Mutations in an antibody Fv modelled against archaeal ribosomal protein uL23

The antibody covered a surface of uL23, a protein of the large ribosomal subunit, where a short N-terminal helix and the strand after it lie near a central helix and the C-terminal end. This surface combined tyrosine and leucine side chains with charged groups, notably lysines. All structures and effects reported here were computed, and none was measured.

Target sequence: MKDIYKILKYPLTTEKAVRSVEAENTLIFAVSKSSNKKEIKWAIEKEYKVKVKGVRTNIDMKGIKKAYIKLDQSTPAVDITSKLGLI

Starting Fv: VH: EVQLVESGGGLIQPGGSLRLSCAASGLTVSNVAMSWVRQAPGKGLEWVSVISPSGSTHYADSVKGRFTISRDNSKNTLYLQMNSLRAEDTAVYYCARDIGYFDSWGQGTLVTVSS VL: DIQMTQSPSSLSASVGDRVTITCQASQDIDYMRNWYQQKPGKAPKLLIYDASTLKTGVPSRFSGSGSGTDFTFTISSLQPEDIATYYCQQGNLSVATFGQGTRLEIK

Modelled complex:
């Protein structure tokens, strides 16, 4: 059984991340560089008890791997960020 | 706004027990990792324990087997049960929201363990 | 088992000086690297997370850099209100380790 915290690092709270939550029902997390999309989906669904429709990843210029986690419409992303106290 | 308020600190003899509380508002304690961090007088910060949203717990080696982190979701409150207290446990104890870094801290509550 | 070595342990500088504090982790295991400021009698305050990302509301004179095991925190032009103890911290959501701190004073 994998450790969720070897996959998930932190949620992003940038202006772009806030817009992504509002406009695209998508969370943005920094994730472990060694993680893959399947692991990221599992970790988010397990930790927050949500349904993930899709995961995209990239590595930015600072070397931070970011995951763009689109949630099923039954689970508004704003509800997750509100429960975390981020908004 | 996130607010965290610790309570339950005080003077206790070695070998005694004490339970610290951290009342939270602006977040739900069951949905975010919550940590205890302590600071002995005049000393640096020392991480003590964390409880994750899923309920997994982790402890610093210095407190394993003596301290227990827990939460009461109906009261939105984090706890630290401290048993078999030693003089070296004397510190200000902070609770903190842990989202990969500690971005919200309480004011701290002082625990003094002395004869 | 991860240890953090922070240098220097204390530092005295003049207003306007560039101040640099370094931190070295015993291993590079893809952990978060964060920097905190603590003033006497107050809880610590997050300044920088994930090595170089400035927390919203933190003045731009503060910066961080580094990767792997070596991390640097810089104040580009020291202000009187920057008197504090500074801590580096490494961890994830299951473990955290702080450096021993750097006490910064104004000459």
């Amino acid at each position: 059984m994998k450790d969720i915290y070897k996959i998930l690092k932190y949620p992003l709270t940038t202006e772009k991340a806030v817009r992504s939550v509002e406009a695209e029902n998508t969370l943005i997390f920094a994730v472990s560089k060694s993680s893959n999309k399947k692991e990221i989906k599992w970790a988010i669904e397990k930790e927050y008890k949500v349904k993930v429709k899709g995961v995209r990843t990239n590595i930015d210029m600072k070397g931070i791997k970011k995951a763009y986690i689109k949630l099923d419409q039954s689970t508004p992303a704003v509800d997750i960020t509100s429960k975390l106290g981020l908004i | 706004e996130v607010q965290l308020v610790e309570s339950g600190g005080g003077l206790i003899q070695p070998g005694g027990s004490l339970r610290l509380s951290c009342a939270a508002s602006g977040l739900t304690v069951s949905n975010v990792a919550m940590s205890w961090v302590r600071q002995a007088p005049g000393k640096g910060l020392e991480w003590v324990s964390v409880i994750s949203p899923s309920g997994s717990t982790h402890y610093a080696d210095s407190v394993k087997g003596r301290f227990t982190i827990s939460r009461d979701n109906s009261k939105n409150t984090l706890y630290l049960q401290m048993n078999s207290l030693r003089a070296e446990d004397t510190a200000v104890y902070y609770c903190a929201r842990d989202i990969g870094y500690f971005d919200s801290w309480g004011q701290g509550t002082l625990v003094t363990v002395s004869s | 088992d991860i240890q953090m070595t922070q240098s220097p342990s204390s530092l005295s500088a003049s207003v306007g000086d560039r101040v640099t504090i370094t931190c070295q982790a015993s291993q590079d295991i893809d952990y978060m690297r964060n920097w905190y400021q603590q003033k006497p009698g107050k809880a610590p305050k997050l300044l920088i997370y994930d090595a170089s990302t400035l927390k919203t509301g933190v003045p731009s004179r503060f910066s961080g850099s580094g990767s792997g095991t070596d991390f640097t925190f810089t104040i580009s032009s020291l202000q009187p209100e920057d008197i504090a103890t500074y801590y580096c911290q490494q961890g994830n959501l299951s473990v955290a380790t702080f450096g021993q701190g750097t006490r910064l004073e104004i000459k």

Residues were numbered sequentially along each chain, without an antibody numbering scheme. In the starting model, the heavy chain met target Y5, Y10, E47 and the K83 to G85 stretch, while the light chain met target Y5, K9, Y10, S32 and K33. Each trial was compared with the best design up to that point, called the template.

In trial 1, light-chain I29→D was predicted to strengthen binding, and it entered the template. The CDR-L1 isoleucine had made no lasting target contact, whereas the aspartate hydrogen-bonded through its backbone to target K9. Light-chain N92 and L93 also engaged K9, and light-chain D30 traded a hydrogen bond to the target K33 backbone for a salt bridge with that lysine. Heavy-chain R97 lost its hydrogen bonds to target L84 and G85. The gain may have come from the light-chain loops settling around K9.

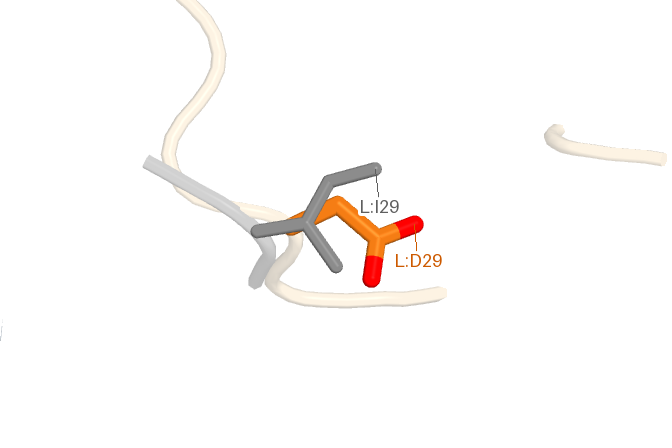
Light-chain I29→D, with the old side chain gray and the new one orange; target residues, blue in the close-ups, are too distant to appear here. These views use one predicted model apiece and draw its polar contacts as dashes; the text counts only contacts that most of the models share.

Trial 2, light-chain L93→N, weakened predicted binding and was discarded. This CDR-L3 leucine had rested against target Y5, K9 and Y10, with a backbone-to-backbone hydrogen bond to K9. Asparagine gave no reliable pose, which suggested that a polar amide could not replace the leucine's nonpolar surface.

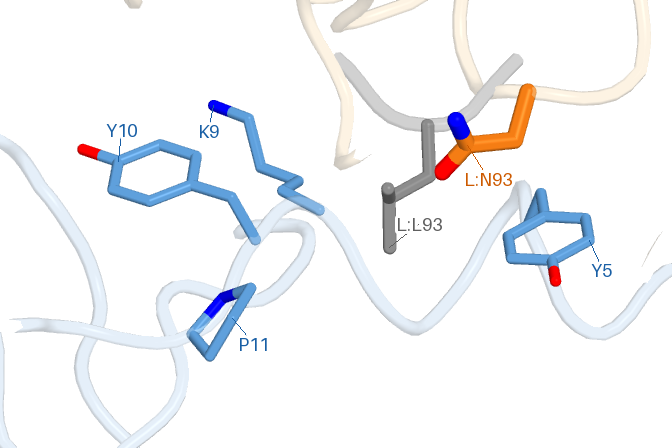
Light-chain L93→N with target Y5, K9, Y10 and P11.

Heavy-chain V32→H, in trial 3, was predicted to weaken binding greatly and was dropped. The CDR-H1 valine had made a hydrophobic contact with target L84. With the larger, more polar histidine, the complex could not be modelled with confidence, possibly because the ring did not fit.

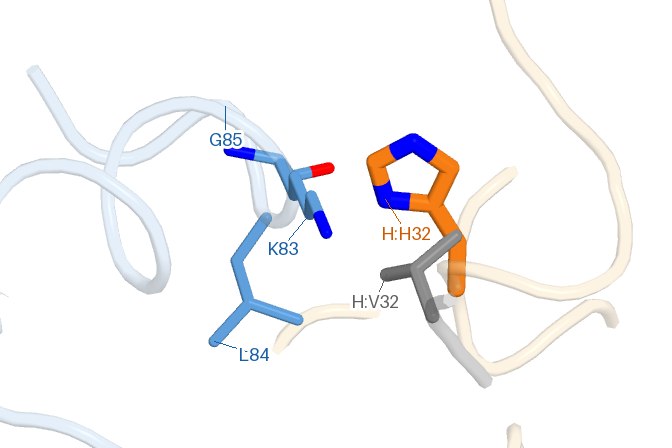
Heavy-chain V32→H with target K83, L84 and G85.

In trial 4, heavy-chain N31→D strengthened predicted binding greatly and joined the template. Both the asparagine and the aspartate lay against target K83. No salt bridge appeared, but a negative charge in CDR-H1 beside the lysine plausibly added electrostatic attraction with little change in shape.

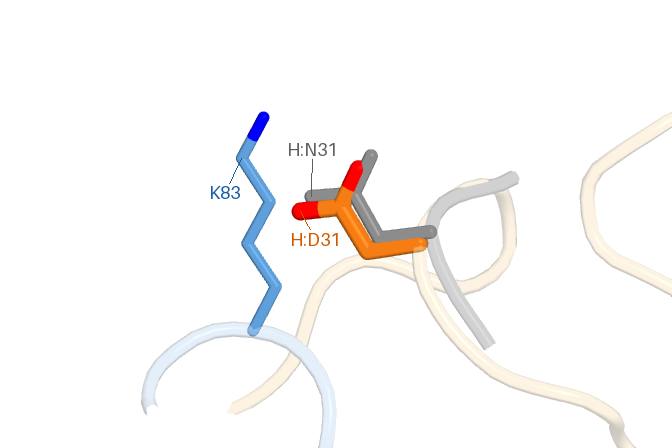
Heavy-chain N31→D with target K83.

For heavy-chain I99→L, trial 5 predicted much weaker binding, so isoleucine stayed. It had only grazed target Y10, P11, L84 and L86 from CDR-H3, while leucine sat more firmly against L84 and L86. These contacts did not explain the loss, although the loop may have depended on isoleucine's branching near the backbone.

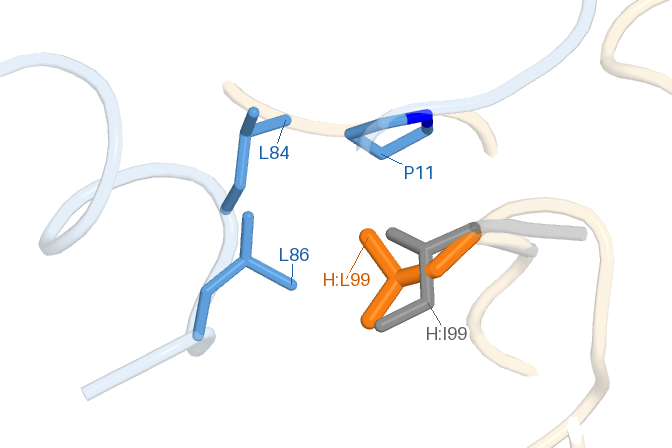
Heavy-chain I99→L with target P11, L84 and L86.

Trial 6, heavy-chain F102→L, left predicted binding essentially unchanged and was not adopted. Neither side chain at this CDR-H3 position stayed in contact with the target, consistent with tolerance for a smaller hydrophobic residue.

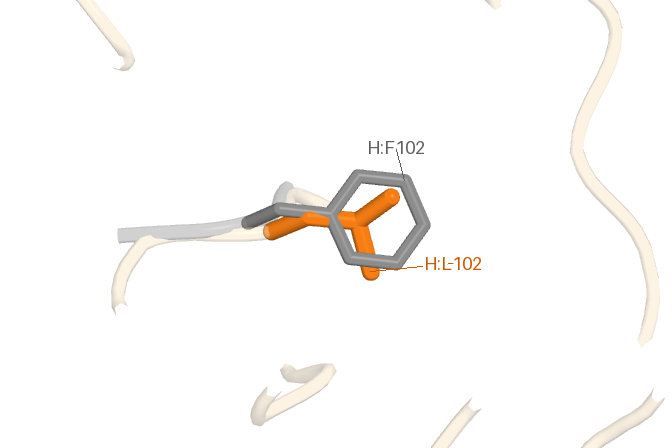
Heavy-chain F102→L, with no target residue near enough to be drawn.

Heavy-chain I99→Q was predicted to weaken binding in trial 7, and the template stood. In place of isoleucine's glancing contacts, glutamine hydrogen-bonded to the target L84 backbone and touched L86. Light-chain D30 lost its salt bridge with target K33. As with leucine, closer local contact brought no benefit, again suggesting that isoleucine's shape mattered.

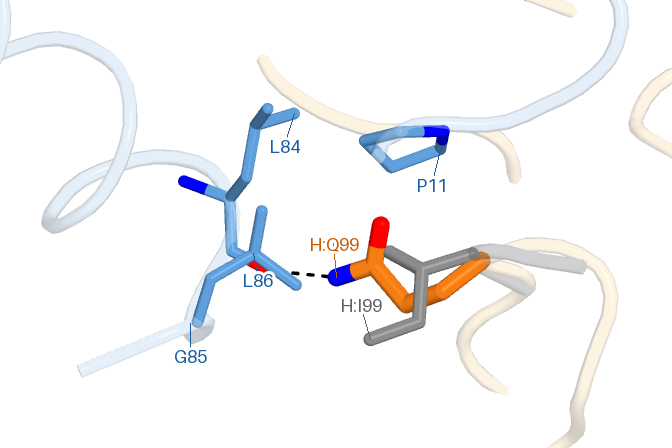
Heavy-chain I99→Q with target P11, L84, G85 and L86.

In trial 8, heavy-chain V32→F sharply weakened predicted binding and was set aside. Valine's contact with target L84 gave way to an uncertain pose. Because a nonpolar ring fared as poorly as histidine, bulk was a likelier cause than polarity.

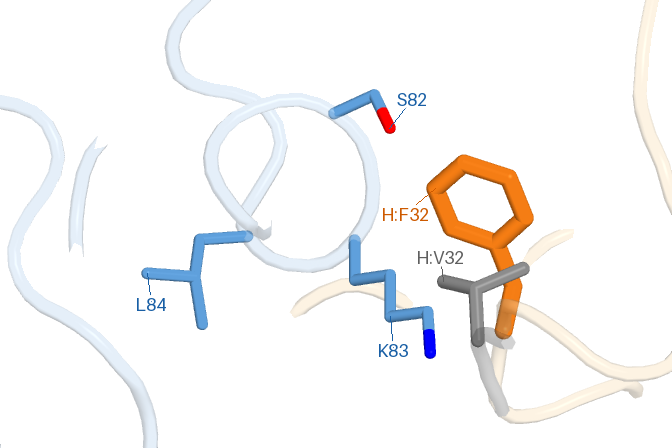
Heavy-chain V32→F with target S82, K83 and L84.

Light-chain L93→D, in trial 9, was also predicted to weaken binding greatly and was not kept. No dependable pose remained once the leucine against target Y5, K9 and Y10 was replaced. Despite the nearby lysine, a carboxylate was probably a poor substitute for hydrophobic contact with the tyrosines.

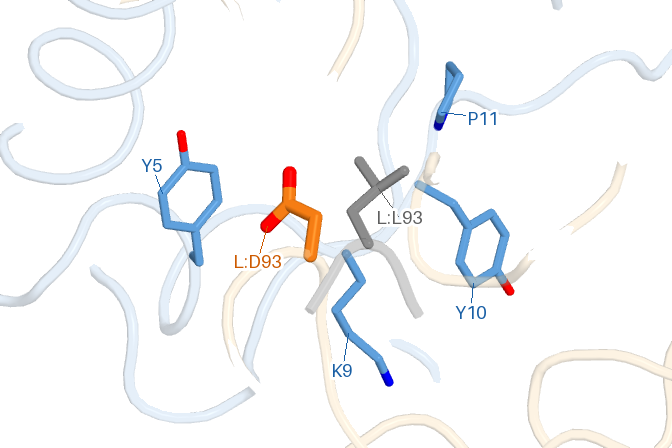
Light-chain L93→D with target Y5, K9, Y10 and P11.

Trial 10 tested light-chain S94→P, which made predicted binding much weaker and was rejected. Proline preserved serine's contact with target Y5, but the adjacent light-chain L93 lost its packing against target K9 and Y10. Proline restricts the backbone and may have pulled the leucine out of position.

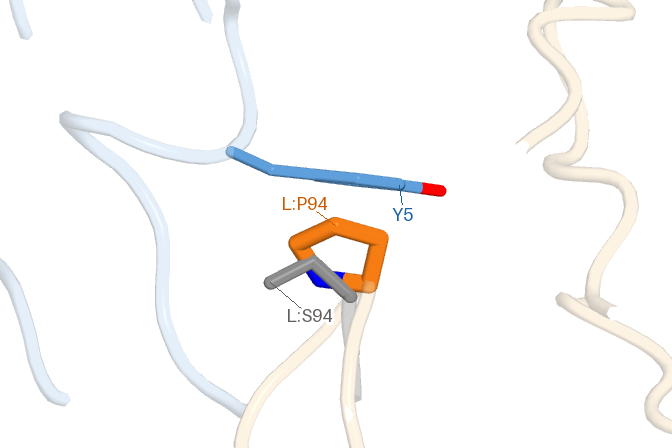
Light-chain S94→P with target Y5.

With heavy-chain R97→F in trial 11, binding was predicted to weaken substantially, and arginine was retained. The arginine, at the base of CDR-H3, had only brushed target L84 and G85, and phenylalanine brushed L84 alone. So small a contact change did not account for the result. The arginine may have supported the loop or complemented nearby backbone carbonyls.

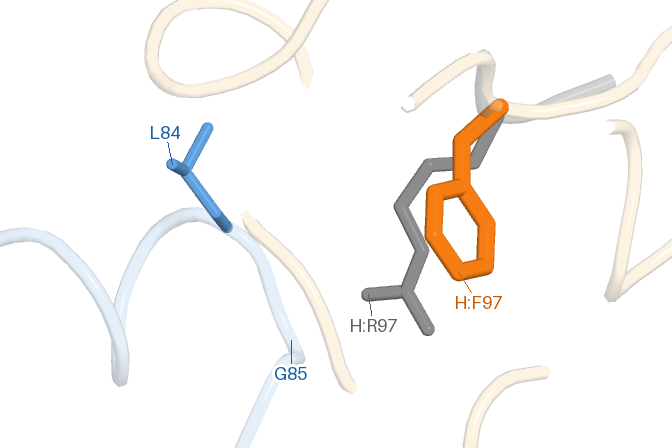
Heavy-chain R97→F with target L84 and G85.

In trial 12, light-chain D29→E had no clear effect on predicted binding, so aspartate remained. The backbone hydrogen bond to target K9 was reduced to a faint contact. That bond was therefore probably not essential, and either acidic residue appeared to serve.

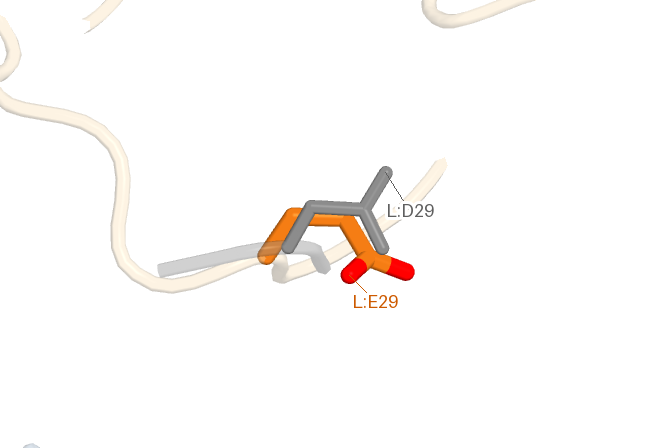
Light-chain D29→E, with no target residue close enough to be shown.

Heavy-chain D98→N, in trial 13, was predicted to strengthen binding greatly and was carried into the template. Neither residue made steady contact with the target. However, the neighbouring heavy-chain I99 settled against target L84, light-chain D30 against target K9, and light-chain Y49 against target T13, while the D30 salt bridge with target K33 was lost. The effect seemed indirect, perhaps because removing a charge let CDR-H3 sit better against the target's leucines.

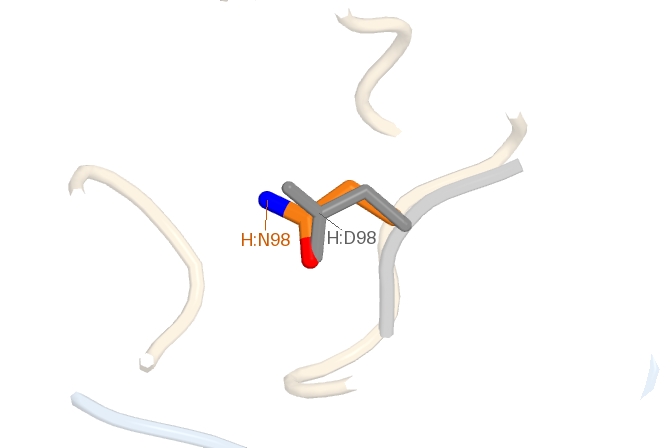
Heavy-chain D98→N, with no target residue within drawing range.

Trial 14, heavy-chain S52→K, greatly weakened predicted binding and was not taken forward. The CDR-H2 serine had touched target Y5 and hydrogen-bonded to E47. Lysine formed a salt bridge with E47, but the pose shifted. Heavy-chain S54, H58 and I99 lost contacts with target K46, D3 and L84, respectively. New light-chain contacts with target K33 and Y10 did not compensate, suggesting that the long side chain had displaced a better overall fit.

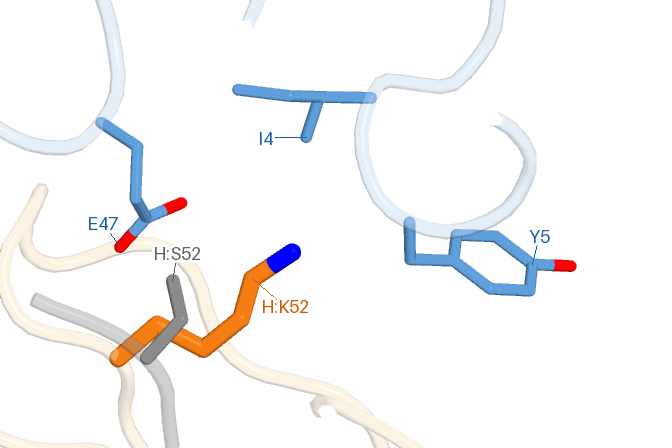
Heavy-chain S52→K with target I4, Y5 and E47.

For light-chain L93→R in trial 15, much weaker binding was predicted, and leucine was kept. By then it nestled among target Y5, L8, K9, Y10 and P11. Arginine still touched Y5 and K9, hydrogen-bonded to the L8 and K9 backbone, and reached target E47 with a salt bridge. The pose shifted, however, and heavy-chain S52, P53 and S54 lost contacts with target E47 and K46. Polar bonds gained elsewhere did not offset this. Like asparagine and aspartate, arginine seemed ill suited to a largely nonpolar site.

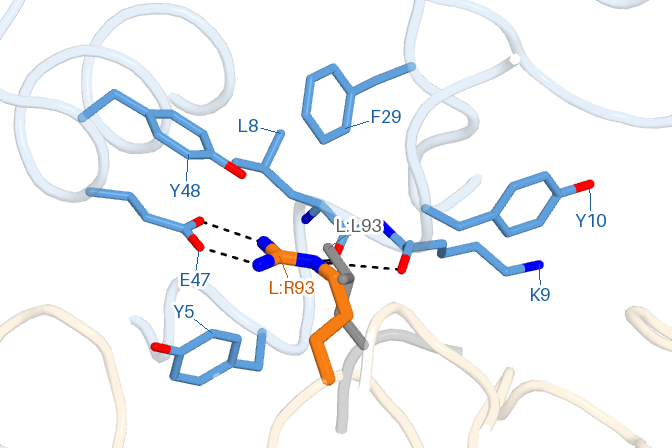
Light-chain L93→R with target Y5, L8, K9, Y10, F29, E47 and Y48.

In trial 16, light-chain M32→W was predicted to weaken binding markedly and was discarded. Both CDR-L1 residues lay against target Y10, but with tryptophan, light-chain Y49 parted from target T13 and light-chain L93 from target L8. The rigid indole may have crowded a space that flexible methionine could fit.

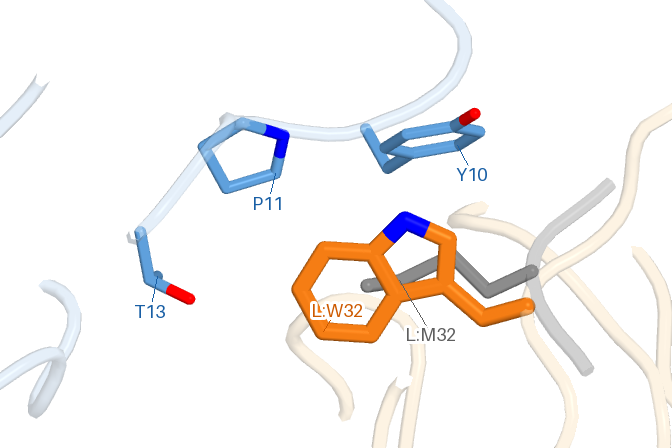
Light-chain M32→W with target Y10, P11 and T13.

The best design was the template from trial 13, which combined light-chain I29→D with heavy-chain N31→D/D98→N. Its interface was modelled with confidence, and it was predicted to bind far more strongly than the starting Fv.

Final Fv: VH: EVQLVESGGGLIQPGGSLRLSCAASGLTVSDVAMSWVRQAPGKGLEWVSVISPSGSTHYADSVKGRFTISRDNSKNTLYLQMNSLRAEDTAVYYCARNIGYFDSWGQGTLVTVSS VL: DIQMTQSPSSLSASVGDRVTITCQASQDDDYMRNWYQQKPGKAPKLLIYDASTLKTGVPSRFSGSGSGTDFTFTISSLQPEDIATYYCQQGNLSVATFGQGTRLEIK

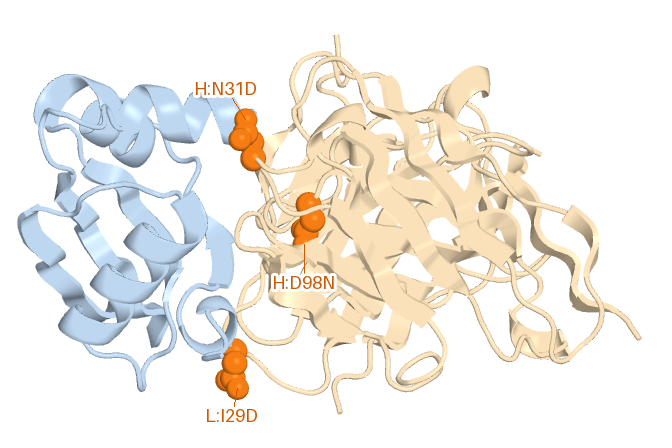
The final complex, with the target pale blue, the binder pale orange and the side chains that differ from the start shown as orange spheres.

The predictions favored a binder that covered two nonpolar areas of the target. At target Y5 and L8 to P11, they favored leucine at light-chain 93, bonded through its backbone to K9 and flanked by serine at 94, with methionine at light-chain 32 against Y10. At target L84 and L86, they favored a compact valine at heavy-chain 32 and isoleucine at heavy-chain 99. Acidic residues suited heavy-chain 31, beside target K83, and light-chain 29, near target K9. Target E47 was best met by a small hydrogen-bonding serine at heavy-chain 52. Within CDR-H3, arginine was preferred at 97 and neutral asparagine at 98.

The predictions argued against rings at position 32 of either chain, polar or charged residues at light-chain 93, and proline at light-chain 94. Long basic side chains that reached target E47 were also disfavored, since their salt bridges came with a shifted pose and weaker predicted binding.